Researcher: The target is an AsnC/Lrp transcription regulator ligand-binding domain protein from the TACK group, and the binder is an antibody Fv.

Target: MKAFVEIKIEAGANIERIIQLLRSTEGVKEAFAVTGHTDIIASVEASDLKGIADVVTQKIHAIKGIDNTETMVCVED

Starting design: VH: QVQLQQSGAELMKPGASVKISCKATGYTFTDHFMAWVKQRPGHGLEWIGEIYPKSGSTNYNEKFKGKATFTADTSSNTAYMQLSSLTSEDSAVYYCARGAERNLAMDYWGQGTTLTVSS VL: DIQMTQTTSSLSASLGDRVTISCRASQDIPSALNWYQQKPDGTVKLLIYYASKLASGVPSRFSGSGSGTDYSLTISNLEQEDIATYFCQQNLAITDTFGGGTKLEIK

Structure prediction before any mutation:
Amino acid sequence: MKAFVEIKIEAGANIERIIQLLRSTEGVKEAFAVTGHTDIIASVEASDLKGIADVVTQKIHAIKGIDNTETMVCVED
Amino acid sequence: QVQLQQSGAELMKPGASVKISCKATGYTFTDHFMAWVKQRPGHGLEWIGEIYPKSGSTNYNEKFKGKATFTADTSSNTAYMQLSSLTSEDSAVYYCARGAERNLAMDYWGQGTTLTVSS
Amino acid sequence: DIQMTQTTSSLSASLGDRVTISCRASQDIPSALNWYQQKPDGTVKLLIYYASKLASGVPSRFSGSGSGTDYSLTISNLEQEDIATYFCQQNLAITDTFGGGTKLEIK
């Protein structure tokens, strides 16, 4: 199961450090700085929806400098 | 093979400034952050901060803001740390250390530079 | 800031022993923890990253464990070359912090 997570960071936070920590986080496959309404797009993989939620709430949100997130779970064809 | 070669020991007077260099070889300098660490006897290791050479972006420990300034020269693959307004509290061994590609661990360290500040 | 505590500052053990070095964080750091070895000559080497992952070229007698606030480095079958000071480090906060170190002596 795959999801994309939009991540906004706090003012003054170092985006390069947060991306490095996201990329080292279990369950996070990729993380990129982006333009537009959010700061970072990350991809998350887990076996089920509970696994996705656990990565976001227990691991991603633990990172200092993250303001908020929005999770978009992939809809299978 | 990754190697970080730091500049030699420095003996300085209080109030002066010093610039410590860290020359990197054996890897793509711009693909890895460079961290700086202070070690005083009895005080363990203190993280001073890091620089991302590709962008020049820096992240400082609040304790060292105004004391340390990082720069990186991508043409010579060399990172620098300048310490200003030296006091005896700045006497220490200073290490540069390379960040791993995909995490914040420091996988290769320089040999250390001893700074002695005495009146 | 997140404070890292290594309550054991010095430890003595025999060759072949199993030794565990503890590190405690002042708050939850979901496995954002590394272990380093500093030899007496000042040489520093990464041993463990992300609490339990072995760095390249590190012997398998080193292992890391723990979660939340409590983490450990275990060295099995101690060898003479393991004489060193061991530091933990957290990477969760904007500012990294190190534990105070645990000096390991053989005998």

How does it sit?

Modeller: Structures and outcomes alike are predictions from a model, not assay results. H: and L: mark the heavy and light chains, each numbered sequentially, and target residues have no prefix.

The antibody surrounds a target helix, where R17 forms salt bridges with H:E50 and L:D96 and hydrogen bonds with the CDR-L3 backbone. H:Y52 lies against E16 and R17, and H:L104 against R17, Q20 and L21. Further along, L:Y50 covers S24 through E26, and L:K53 pairs with E26.

Researcher: What does H:S57Q+H:R102Q do?

Modeller: It ranks far lower than the start, our incumbent. H:S57 in CDR-H2 hydrogen-bonds to N14, while H:R102 in CDR-H3 sits near the similarly charged R23. Removing that charge sounds attractive, but the mutant has no reliable placement, and either mutation could be responsible.

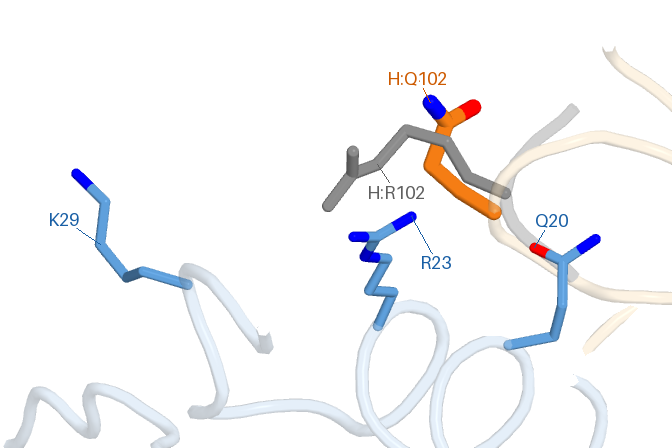
H:R102Q, overlaid on the earlier pose near Q20, R23 and K29, with the old side chain gray, the new one orange and target residues blue. Throughout, dashed lines are the polar contacts of just the one model drawn; some don't hold up in repeat predictions, and the text doesn't count them.

Researcher: And H:N103S+L:Y50S?

Modeller: The pair is predicted to be harmless, with no gain either. H:N103 only grazes Q20 and S24, whereas serine there makes a backbone hydrogen bond to Q20. In CDR-L2, losing the tyrosine ring leaves just a brush with S24. The effects may cancel, and the incumbent stays.

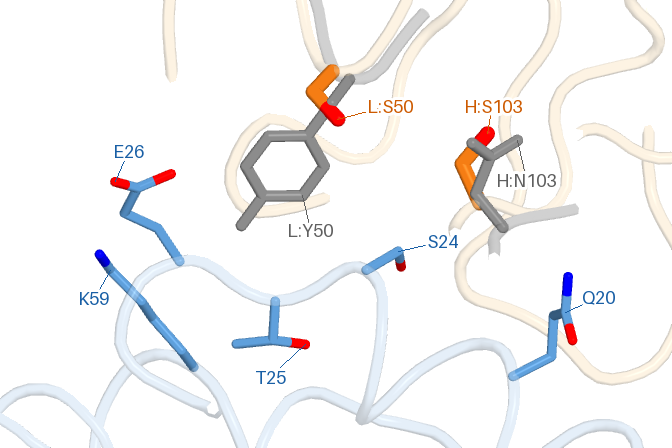
L:Y50S and H:N103S with Q20, S24, T25 and E26.

Researcher: How about H:N59G+L:T95I?

Modeller: That is expected to hurt badly. H:N59 in the incumbent lightly touches N14 and R17, and L:T95 has no steady contact. Such slight contacts don't explain the loss, and the mutant's pose is uncertain.

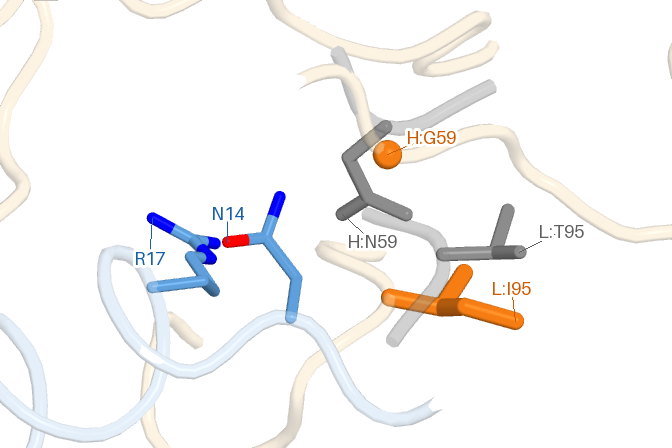
H:N59G and L:T95I with N14 and R17.

Researcher: What about H:S55H+H:T58Q, both in CDR-H2?

Modeller: It is a poorer predicted binder. H:S55 hydrogen-bonds to E16, and the backbone of H:T58 to N14. Larger side chains might disturb this polar edge, though the model cannot place the mutant well enough to say.

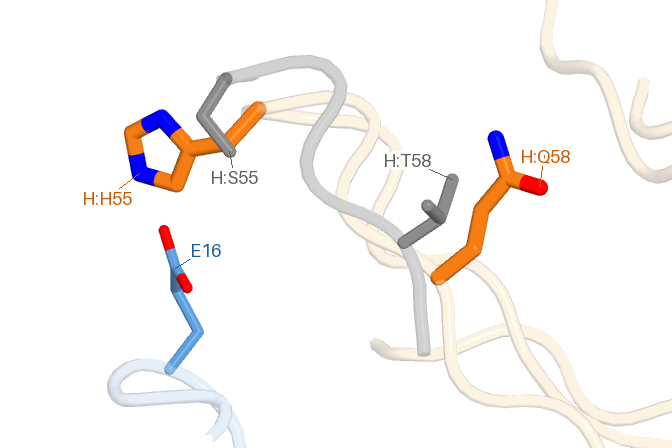
H:S55H and H:T58Q beside E16.

Researcher: And H:E101S alone, in CDR-H3?

Modeller: It ranks lower. The glutamate hardly reaches Q20, yet the binding mode becomes unclear without it. Perhaps it supports the loop's shape or charge balance.

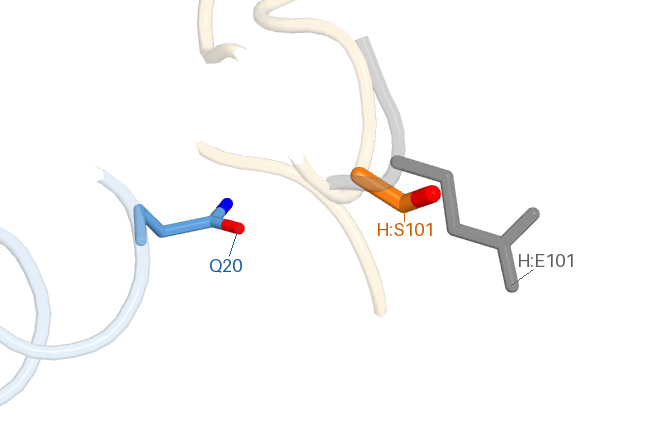
H:E101S, overlaid on the earlier pose near Q20.

Researcher: What happens with L:L92F in CDR-L3?

Modeller: It is predicted to weaken binding. The leucine rests against A62 and I63, while phenylalanine yields no dependable pose. A rigid ring may be too bulky here.

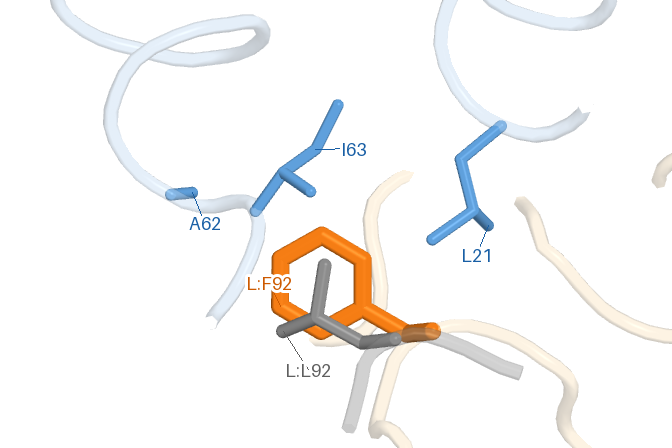
L:L92F with L21, A62 and I63.

Researcher: How does H:S57T+L:P30V fare?

Modeller: It is predicted to be very harmful. The serine bonds to N14, and the CDR-L1 proline lies against A62. Both replacements branch close to the backbone and could alter their loops, but the unresolved pose leaves the cause open.

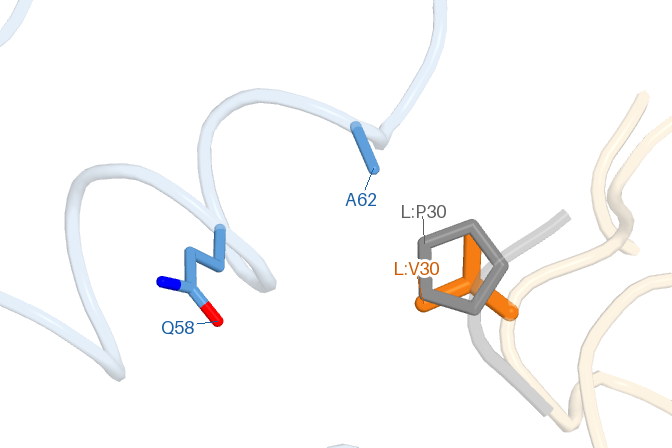
L:P30V near Q58 and A62.

Researcher: And H:E101L?

Modeller: It ranks far lower, again without a settled pose. The glancing contact with Q20 cannot account for that. Since serine and leucine both lose ground, the acidic side chain may matter in itself.

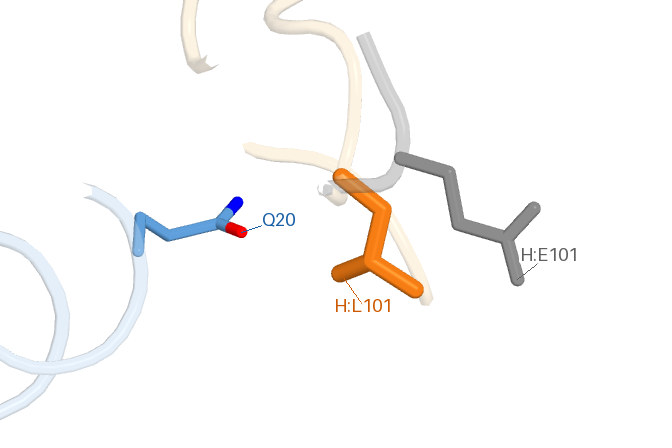
H:E101L, overlaid on the earlier pose near Q20.

Researcher: What does H:N103S+L:A32F give?

Modeller: A better predicted binder, and the new incumbent. Alanine in CDR-L1 has no consistent contact, but phenylalanine reaches L21 and I63, a hydrophobic patch suited to its ring. H:S103 again makes its backbone bond to Q20. H:T58 loses its bond to N14, and L:L92 leaves I63. The ring is a plausible contributor, although neither mutation appears alone.

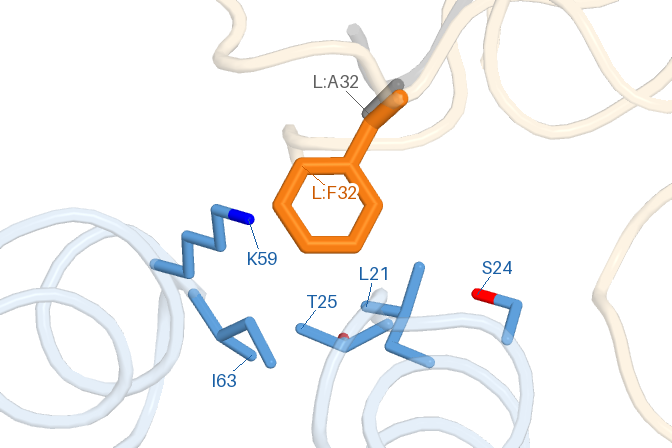
L:A32F with L21, S24, T25 and I63.

Researcher: What about H:Y52W on that background?

Modeller: It is predicted to strengthen binding greatly and is carried forward. Tryptophan keeps tyrosine's packing against E16 and R17 and extends to Q20, so its broader ring probably covers the helix better. L:K53 gains a bond to the S24 backbone, L:L92 meets K64, and H:R102 no longer has its charge close to R23. H:S57 and H:N59 lose contacts with N14.

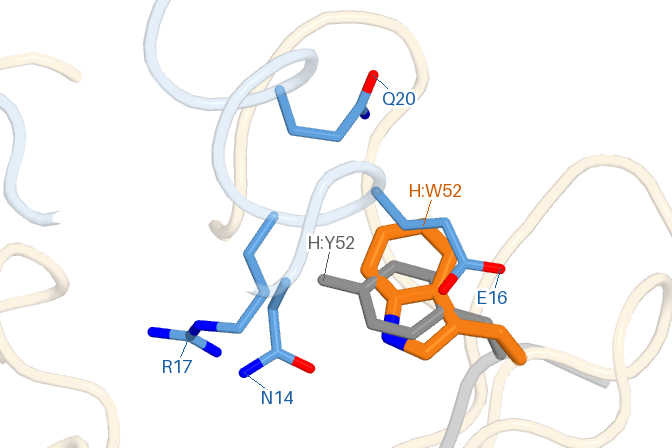
H:Y52W with N14, E16, R17 and Q20.

Researcher: And H:W52D+L:F32I?

Modeller: The mutant ranks far below the incumbent. It removes both the ring over E16, R17 and Q20 and the ring against L21 and I63, and no clear pose emerges. Aspartate might also repel E16, but the two mutations' effects cannot be separated.

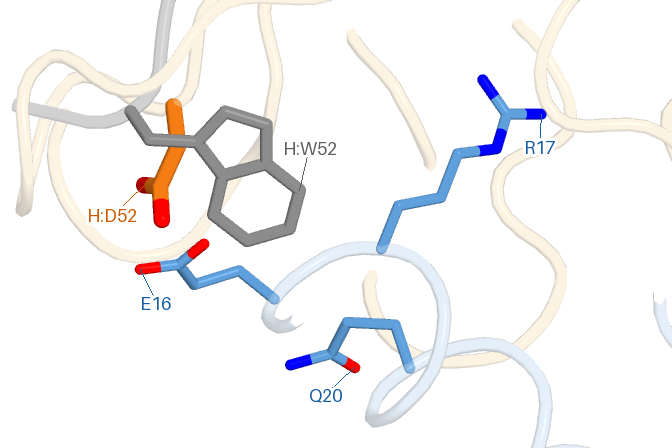
H:W52D with E16, R17 and Q20.

Researcher: What does H:R102K+H:L104Y do in CDR-H3?

Modeller: It is expected to hurt considerably. In the incumbent, H:R102 lies along R23 and hydrogen-bonds to the backbone of R23, S24 and K29. Lysine only skims R23 and S24, perhaps because it lacks arginine's broad hydrogen-bonding head. H:Y104 retains leucine's packing and adds a bond to R17, but its bulk could also contribute, as H:E101 loses its backbone bond to Q20.

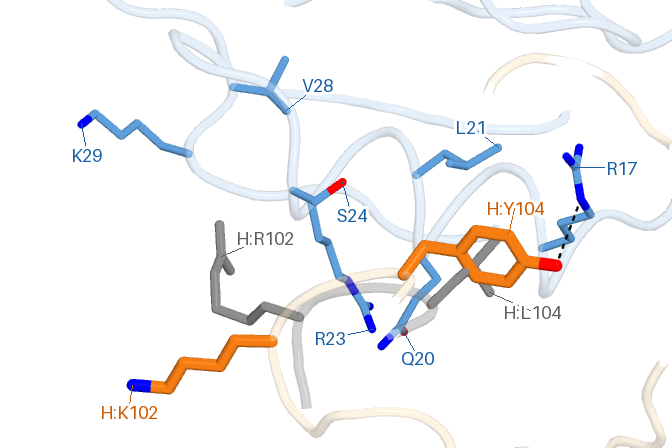
H:L104Y and H:R102K with R17, Q20, L21, R23, S24 and K29.

Researcher: How about L:L92I+L:D96M?

Modeller: That is predicted to be harmful. Methionine cannot replace the aspartate's salt bridge and scarcely meets R17. Isoleucine gives up leucine's packing against K64 for a faint contact with A62. The lost charge pair is a likely cause, though it isn't isolated.

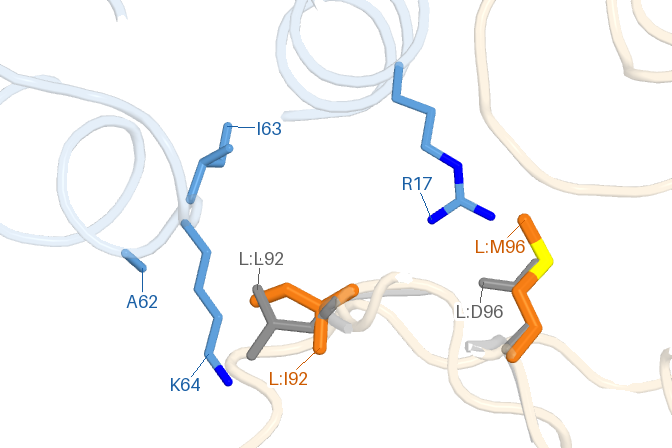
L:L92I and L:D96M with R17, A62, I63 and K64.

Researcher: And L:Y50T alone?

Modeller: It ranks lower. Tyrosine spreads over S24, T25 and E26, whereas threonine just grazes S24. The ring's coverage seems useful, so H:N103S may have offset its removal in the earlier serine mutant.

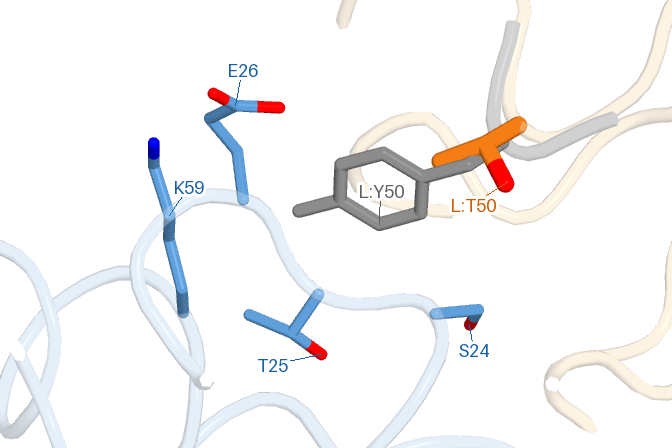
L:Y50T with S24, T25 and E26.

Researcher: What happens with L:L92T+L:I94D in CDR-L3?

Modeller: It is predicted to be helpful and becomes the incumbent. L:I94 makes only slight contact with N14 and R17, but aspartate forms a salt bridge with K64. Position L:92 trades packing against K64 for a backbone bond to R17. L:T95 also gains a backbone bond to R17 while L:N91 loses one, L:A93 settles against I18, and L:Y50 bonds to the E26 backbone. A more polar loop appears to suit these basic residues, with credit belonging to the pair.

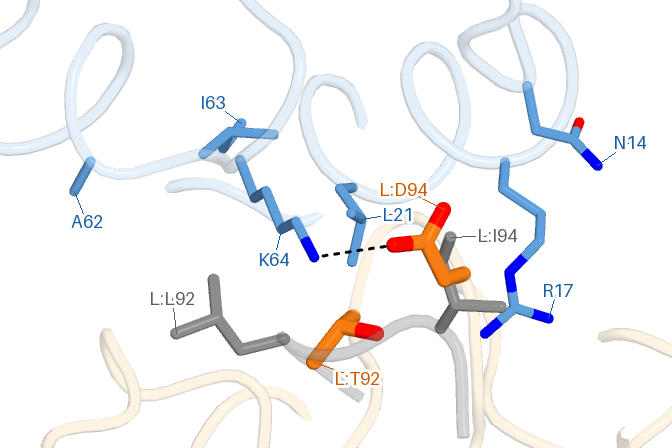
L:L92T and L:I94D with N14, R17, I63 and K64.

Researcher: And L:F32Y+L:T92S?

Modeller: It ranks about level, so the incumbent stays. Tyrosine preserves the packing against L21 and I63 and adds a hydrogen bond to T25. Serine keeps the backbone bond to R17, while L:A93 shifts from I18 to K64. The added bond brings no evident net benefit.

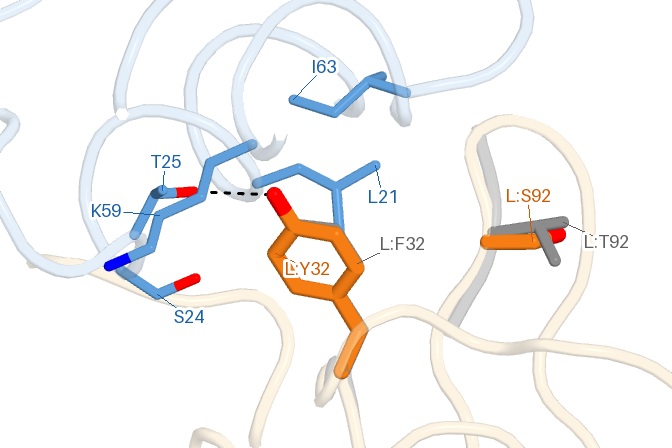
L:F32Y and L:T92S with L21, T25 and I63.

Researcher: Which design comes out best overall?

Modeller: The one carrying H:Y52W+H:N103S+L:A32F+L:L92T+L:I94D. It ranks far higher than the start, with a confidently predicted interface.

Final design: VH: QVQLQQSGAELMKPGASVKISCKATGYTFTDHFMAWVKQRPGHGLEWIGEIWPKSGSTNYNEKFKGKATFTADTSSNTAYMQLSSLTSEDSAVYYCARGAERSLAMDYWGQGTTLTVSS VL: DIQMTQTTSSLSASLGDRVTISCRASQDIPSFLNWYQQKPDGTVKLLIYYASKLASGVPSRFSGSGSGTDYSLTISNLEQEDIATYFCQQNTADTDTFGGGTKLEIK

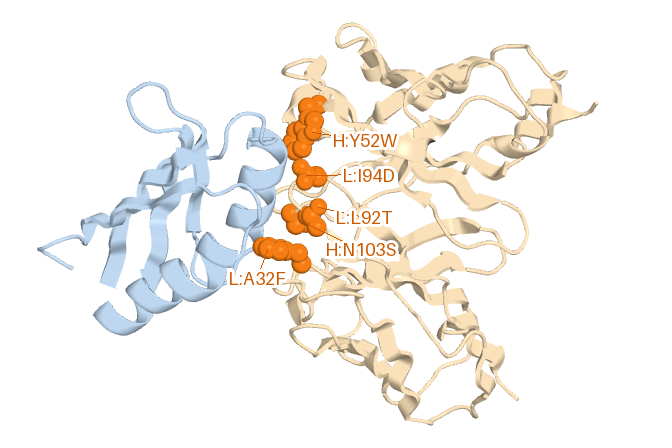
The whole final complex, with the target pale blue, the binder pale orange and side chains that differ from the start as orange spheres.

Researcher: So what does this target want from a binder?

Modeller: The predictions favor aromatic coverage: tryptophan at H:52 over E16, R17 and Q20, phenylalanine or tyrosine at L:32 against L21 and I63, and tyrosine at L:50 across S24 through E26. H:W52 has the clearest support, since it improves the design on its own.

They also favor complementary charges, with H:E50 and L:D96 around R17, L:D94 facing K64, and L:K53 facing E26. The best design pairs these with a small polar residue at L:92. In CDR-H3, it keeps glutamate at H:101, arginine at H:102 for the target backbone, serine at H:103 and leucine at H:104.

The predictions argue against shrinking those rings, putting phenylalanine at L:92, or replacing H:E101 with serine or leucine. Enlarging H:S55 or H:S57, or removing the charge at L:96, also looks risky, though that evidence comes only from paired mutations.